# Fitting a helix to ribosomal protein uS8c

A surface that mixes exposed hydrophobic side chains with charged ones poses an awkward problem: a binder has to cover the greasy parts without stripping water from charges it cannot pair. This site on the eukaryotic small ribosomal subunit protein uS8c was such a surface, and the binder was an 83-residue helical miniprotein. All structures and binding effects described here were computed, and none was measured.

Target sequence: MVRVSVVNDALKSMYNVEKIGKHQVMIRPSSKVIIKFLTVMQRHGYISEFEYLDDHRGGKIVMELNGRLNKCGVISPRFDVGVKEIEGWTTRLLPSRQFGYIVLTTYVGIMDHDKARRKNVGGKVLGFFY

Starting binder: GFADEAKRALEKIEKRAGESEQFRDYANELADIVKRLEEVEALLEEVEREGGDKKRYRDLKIDYGALWIKAEMTIWDFEDALQ

This is the structural model for those sequences.
């Protein structure tokens, strides 16, 4: 099954590189959504550093992996998730209550489910990592 | 729906599963998910027909979505194993 999505391709590339034990991956092309998704992952320590490079095309992102990422992916279709439904999604999708994050697209930005709950906002499910 | 899509993926995996135990495990897992997807689809249809039970409908929709995501993960793991 192929998602025609730059974000999906990027996350699959990261997962594949991490799975084979490499520590660096380059993603092309970049997008604002990918950068925001990566920022969430970085804040939680699932990747080390990444850098956007302008290659005069679609841009590229070079990043370092730290061995902590077990799995990530884009969720399709993008299910609507209200604030009260967040717990149901985390319980059913994530491996434990203490590990893993669902990434949401909300009207105030892309954020993980914990931040969405704290801000009392819902949105659409974008992806996950753990 | 998702059950039909998962069934098509299962058929592809089952053609390969007869060759190795590893692929058979993926096929078994996906077959269970297909069965559960069919059950949830039937329940959703029933709740939609009866109306009025918004909490049950919402919970079933979440179950439905989560089952599909687990199916996608299984299919993805199978495709990775082919490499």
């Amino acid at each position: 099954m192929v998602r025609v999505s730059v974000v999906n391709d990027a996350l699959k590339s990261m997962y594949n590189v991490e799975k084979i034990g490499k520590h660096q991956v380059m993603i092309r092309p970049s997008s604002k959504v990918i950068i925001k998704f990566l920022t969430v992952m970085q804040r939680h320590g699932y990747i080390s550093e990444f850098e956007y490079l302008d290659d005069h095309r679609g841009g590229k992102i070079v990043m370092e992996l730290n061995g902590r990422l077990n799995k990530c992916g884009v969720i399709s279709p993008r299910f609507d998730v209200g604030v009260k439904e967040i717990e149901g999604w985390t319980t059913r999708l994530l491996p434990s209550r203490q590990f893993g994050y669902i990434v949401l697209t909300t009207y105030v930005g892309i954020m993980d489910h914990d931040k969405a709950r704290r801000k009392n906002v819902g949105g659409k499910v974008l992806g996950f990592f753990y | 729906g998702f059950a039909d899509e998962a069934k098509r993926a299962l058929e592809k995996i089952e053609k390969r599963a007869g060759e190795s135990e590893q692929f058979r495990d993926y096929a078994n897992e996906l077959a269970d998910i297909v069965k559960r997807l069919e059950e949830v689809e039937a329940l959703l249809e029933e709740v939609e027909r009866e109306g009025g039970d918004k909490k049950r409908y919402r919970d079933l929709k979440i179950d439905y979505g989560a089952l599909w995501i687990k199916a996608e993960m299984t299919i993805w793991d199978f495709e990775d194993a082919l490499q």

The binder initially lay against the target mainly through helix 3. R58 and D63 paired with target E85 and R92, I69 rested against target I75 and L93, and W76 met target K12 and Y15. Residues below belong to the binder unless labelled as the target's. Each variant was made from, and compared with, the best design so far, called the reference.

## Helix 3 along the target face

The first variant, R58K+W68Y+M73T, raised computed binding greatly and became the reference. W68 had hydrogen-bonded to the backbone of target S76, whereas Y68 hydrogen-bonded to target R78 and lay against target R78 and F79. Position 58 gave up its salt bridge to target E85, and position 73 left target K71 while staying on target F128. The binder also shifted, bringing Y64 and I69 onto target F79. Better coverage of that ring may explain the gain, but no single replacement could be credited.

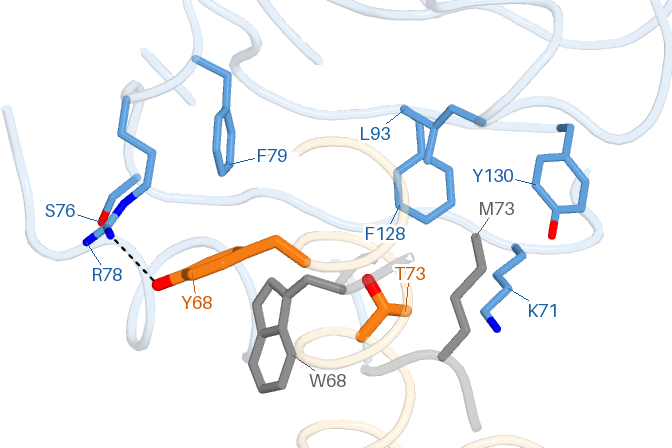
M73T and W68Y near target K71, S76, R78, F79 and F128, with old side chains gray, new ones orange and target residues blue. Dashes in these pictures mark polar contacts in a single prediction; the text goes by what most predictions agree on, which may be fewer bonds.

With I62R+A66Q+D77E, computed binding fell steeply, and the binder could no longer be placed reliably. I62 had touched target E85, W89 and R92, A66 had sat against target R92, and D77 had paired with target K12 and K71. An arginine beside target R92 could have been repelled, and glutamine may have crowded the same spot.

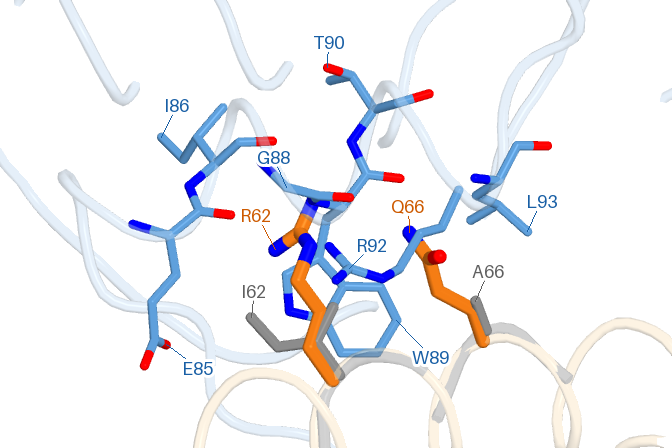
I62R and A66Q laid onto the reference pose, near target E85, W89, R92 and L93.

K58R+G65R+W76A sent computed binding far down and left no dependable binding geometry. Alanine removed the indole that had covered target V4, N8, V74 and I75, while arginine added bulk and charge where G65 had just grazed target F79 and W89. Either seemed a likelier cause than the return to the original R58.

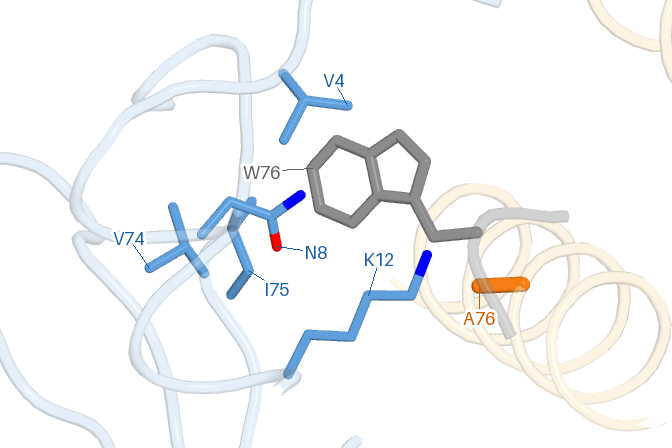
W76A beside target V4, N8, K12, V74 and I75.

## The loop around target F79

Y64E alone lowered computed binding sharply. The tyrosine had rested on target F79, and with glutamate the model found no convincing arrangement. A carboxylate offers a phenyl ring little nonpolar surface and is costly to take out of water, which probably accounted for the loss.

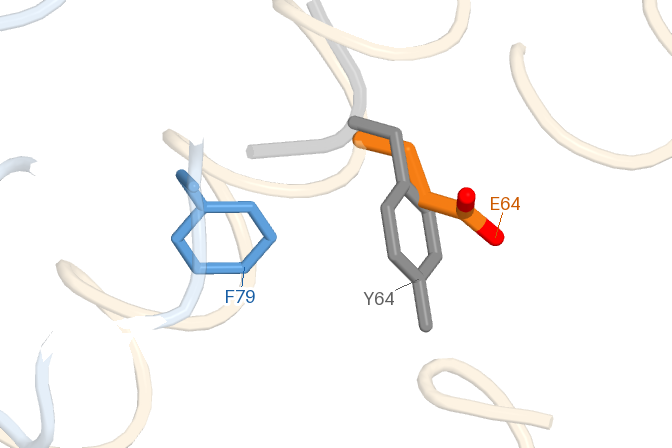
Y64E laid onto the reference pose, beside target F79.

Computed binding dropped a long way with Y68Q, and the binder's position became uncertain. Y68 had supplied both a hydrogen bond to target R78 and a flat face against target R78 and F79. Since glutamine can still form hydrogen bonds, the result suggested that the ring was the important part.

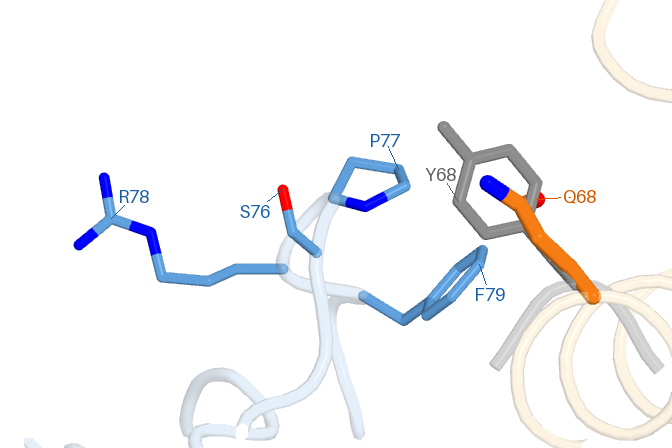
Y68Q beside the target loop of S76, P77, R78 and F79.

## The target's N-terminal helix and the loop region

W76L brought computed binding down. Where tryptophan had spread across target V4, N8, V74 and I75, leucine only brushed target N8 and K12, and a new contact between K58 and target E85 did not compensate. Hydrophobicity alone was apparently insufficient without the reach of the indole.

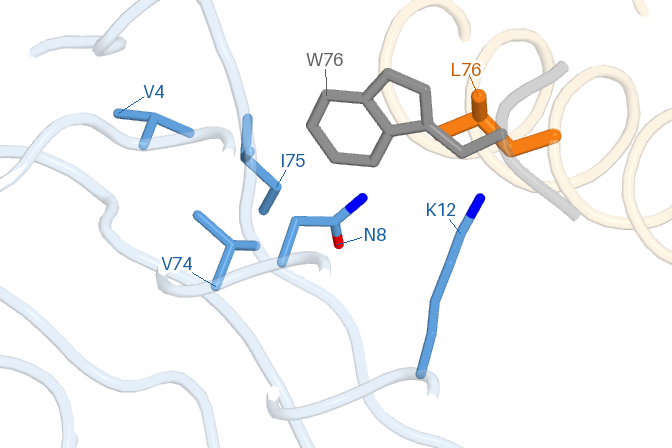
W76L among target V4, N8, K12, V74 and I75.

With D80L, computed binding went up, and this variant became the reference. The aspartate had hydrogen-bonded to target N16; leucine settled against target N16, K19 and I20. The binder shifted too, so that K58 formed a salt bridge with target E85 and K61 reached target F79, while D63 and A66 lost packing against target R92. The patch evidently offered useful nonpolar surface, presumably the isoleucine and the methylene stem of the lysine.

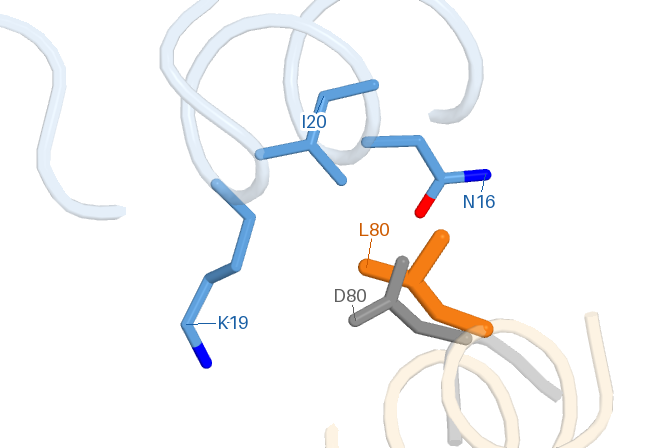
D80L near target N16, K19 and I20, with the old binder laid onto the new pose.

K58L+Y64A+E79W cut computed binding severely, leaving no trustworthy model of the complex. It removed the salt bridges from K58 to target E85 and from E79 to target K12, along with the Y64 ring on target P77 and F79. The loss agreed with that of Y64E, although here the ring's share could not be separated out.

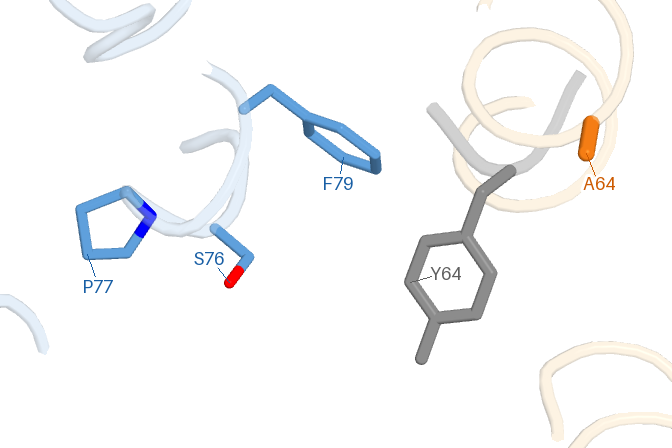
Y64A beside target S76, P77 and F79.

For K61V+G65Y+T73E, computed binding went down heavily, and no clear docking emerged. K61 had lain along target F79, hydrogen-bonded to the backbone of target D80 and paired with target E85, a combination that valine cannot reproduce. G65 had lightly touched target I75 and W89, and T73 target Y15 and K71. Both variants with a large residue at position 65 had now fared badly, suggesting limited room, though both carried other replacements.

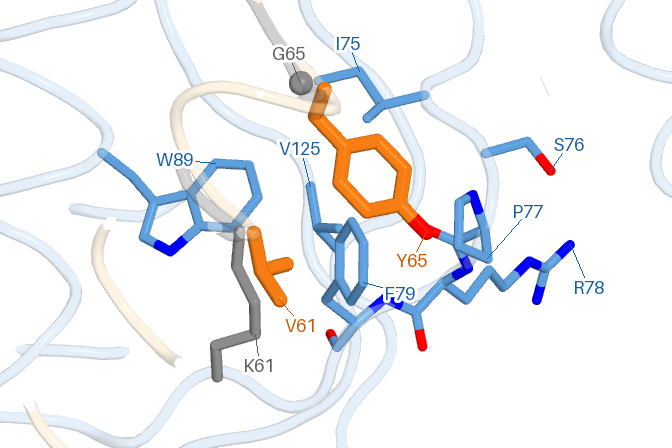
K61V and G65Y laid onto the reference pose, near target I75, F79 and W89.

K7R+E11R+W76F produced a large fall in computed binding. Positions 7 and 11, on helix 1, made no persistent contact with the target before or after. Phenylalanine stayed against target K12 and Y15 but lost target L11, which W76 had reached. Nearby, the salt bridges from D77 to target K19 and from E79 to target K12 disappeared, and E72 switched from target N8 to target K12. The smaller ring may have unsettled this region, but the extra positive charge could also have contributed.

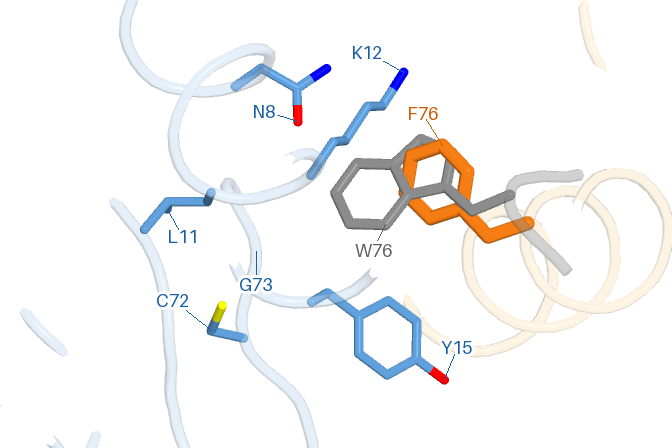
W76F among target N8, L11, K12 and Y15.

Computed binding declined with K61L+Y68F+L80F. Both phenylalanines kept their predecessors' partners: target I75 and S76 for position 68, and target N16, K19 and I20 for position 80. L61 still touched target F79 but lacked the lysine's polar links to target D80 and E85. Y64 also left target P77, and E72 lost its hydrogen bond to target N8. The missing amine at position 61 was the most visible candidate for the cause.

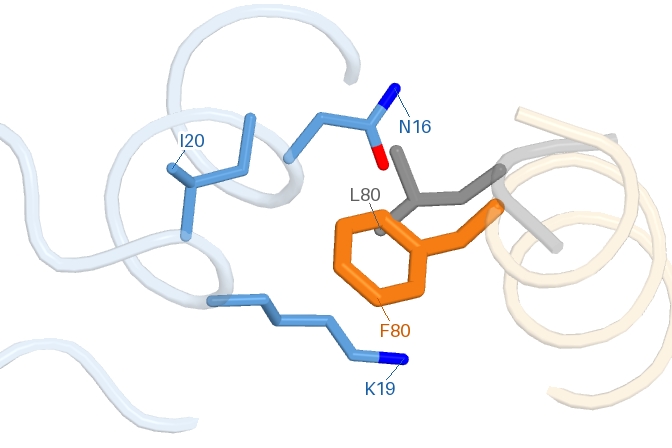
L80F beside target N16, K19 and I20.

## Target R92 and the flanks of the site

D63A+E72T+T74V moved computed binding up, and all three replacements were carried into the new reference. Alanine gave up a salt bridge with target R92 for a glancing contact, threonine gave up the hydrogen bond from E72 to target N8, and position 74 had no lasting target contact in either form. The contacts did not explain the gain. A lower cost of desolvation was one possibility.

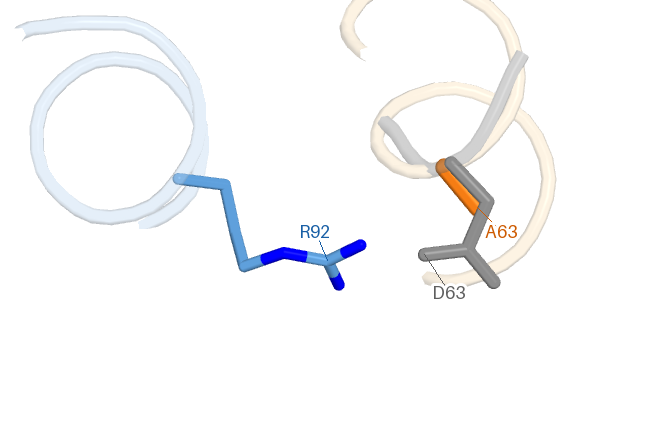
D63A beside target R92.

K61Y+A63S+D77M reduced computed binding. Y61 remained on target F79 without the links to target D80 and E85. M77 leaned on target Y15, where aspartate had hydrogen-bonded to that tyrosine and paired with target K19. S63 gained a hydrogen bond to target R92, and a shift of the binder paired E29 with target K71 but drew Y64 off target P77 and Y68 off target I75. The new contacts seemingly counted for less than those surrendered.

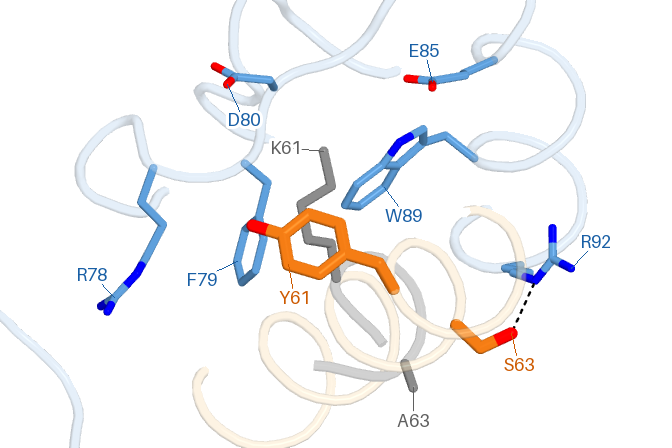
K61Y and A63S near target F79, D80, E85 and R92.

With L44I+D77E+L80G, computed binding went down markedly. Position 44, on helix 2, skimmed target F79 as before, and E77 preserved the aspartate's interactions with target Y15 and K19. Glycine, however, left target N16, K19 and I20 without their leucine partner and may also have loosened the end of the helix. That reading fitted the earlier gain from D80L.

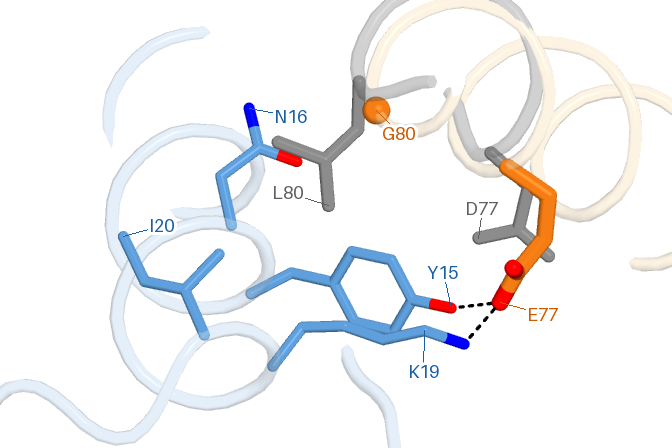
D77E and L80G near target Y15, N16, K19 and I20.

A steep drop in computed binding followed L44R+K61M+I62L. R44 remained at the fringe of target F79, and L62 kept target G88 and W89 but lost target R92. Methionine, like leucine and tyrosine before it at position 61, held onto target F79 while forfeiting the polar interactions. The pattern pointed to the lysine's charged tip, although K61 was never replaced alone.

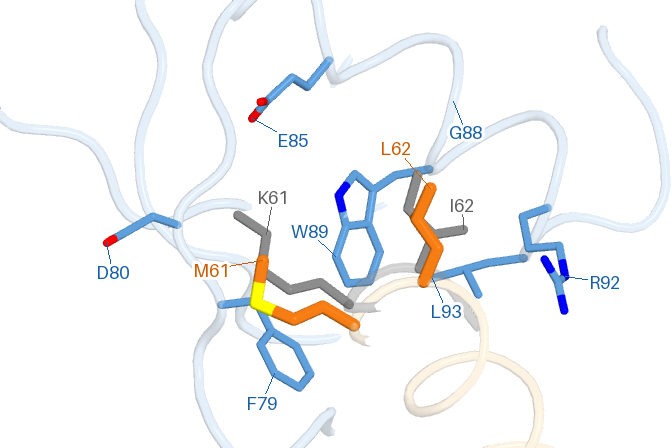
I62L and K61M near target F79, D80, E85, W89 and R92.

L44F+A66V+T73M left computed binding essentially unchanged, so the reference was kept. F44 made fuller contact with target F79, V66 did so with target R92 and L93, and M73 added target Y15 to the existing contact with target K71. Why the extra packing brought no benefit was not evident from the contacts.

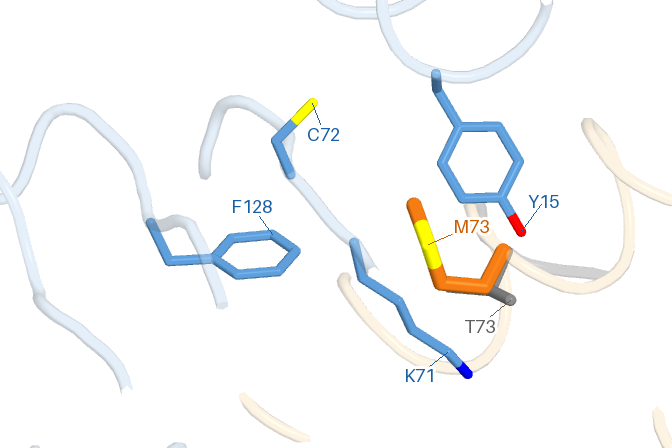
T73M among target Y15, K71, C72 and F128.

## The interface as a whole

The best design was the starting binder with R58K+D63A+W68Y+E72T+M73T+T74V+D80L. Its computed binding was far above that of the start, and its interface was predicted with confidence.

Final binder: GFADEAKRALEKIEKRAGESEQFRDYANELADIVKRLEEVEALLEEVEREGGDKKRYKDLKIAYGALYIKATTVIWDFELALQ

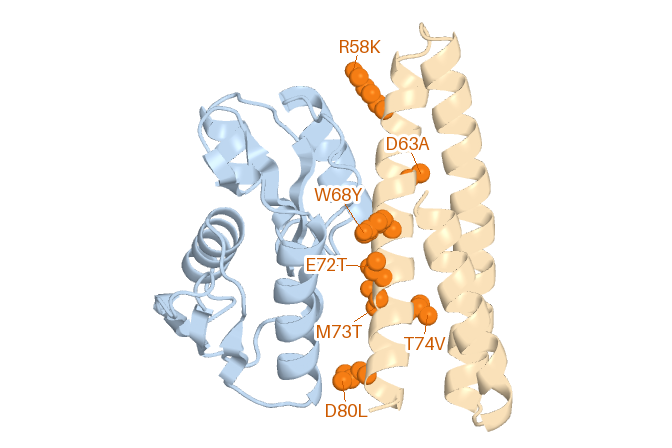
The final complex, with the target pale blue, the binder pale orange and side chains that differ from the start as orange spheres.

The predictions favored a single long helix presenting aromatic rings to the target's loop and N-terminal helix. Y64 covered target P77 and F79, Y68 lay on target I75 and S76, and W76 spanned target L11, K12 and Y15. Single replacements supported each of these, as they did leucine over aspartate at position 80, against target N16, K19 and I20. I62 and I69 added aliphatic packing around target W89, L93 and F128, though neither was tested alone.

Around this core, the predictions favored complementary charges, on less direct evidence: K58 and especially K61 near target E85, D77 at target K19, and E79 at target K12. They argued against polar substitutes for the tyrosines, smaller residues at position 76 and, more tentatively, bulk at position 65 or glycine at position 80. More contact was not always favored, since computed binding rose in a variant that lost the salt bridge to target R92 and stayed level in one that added hydrophobic packing.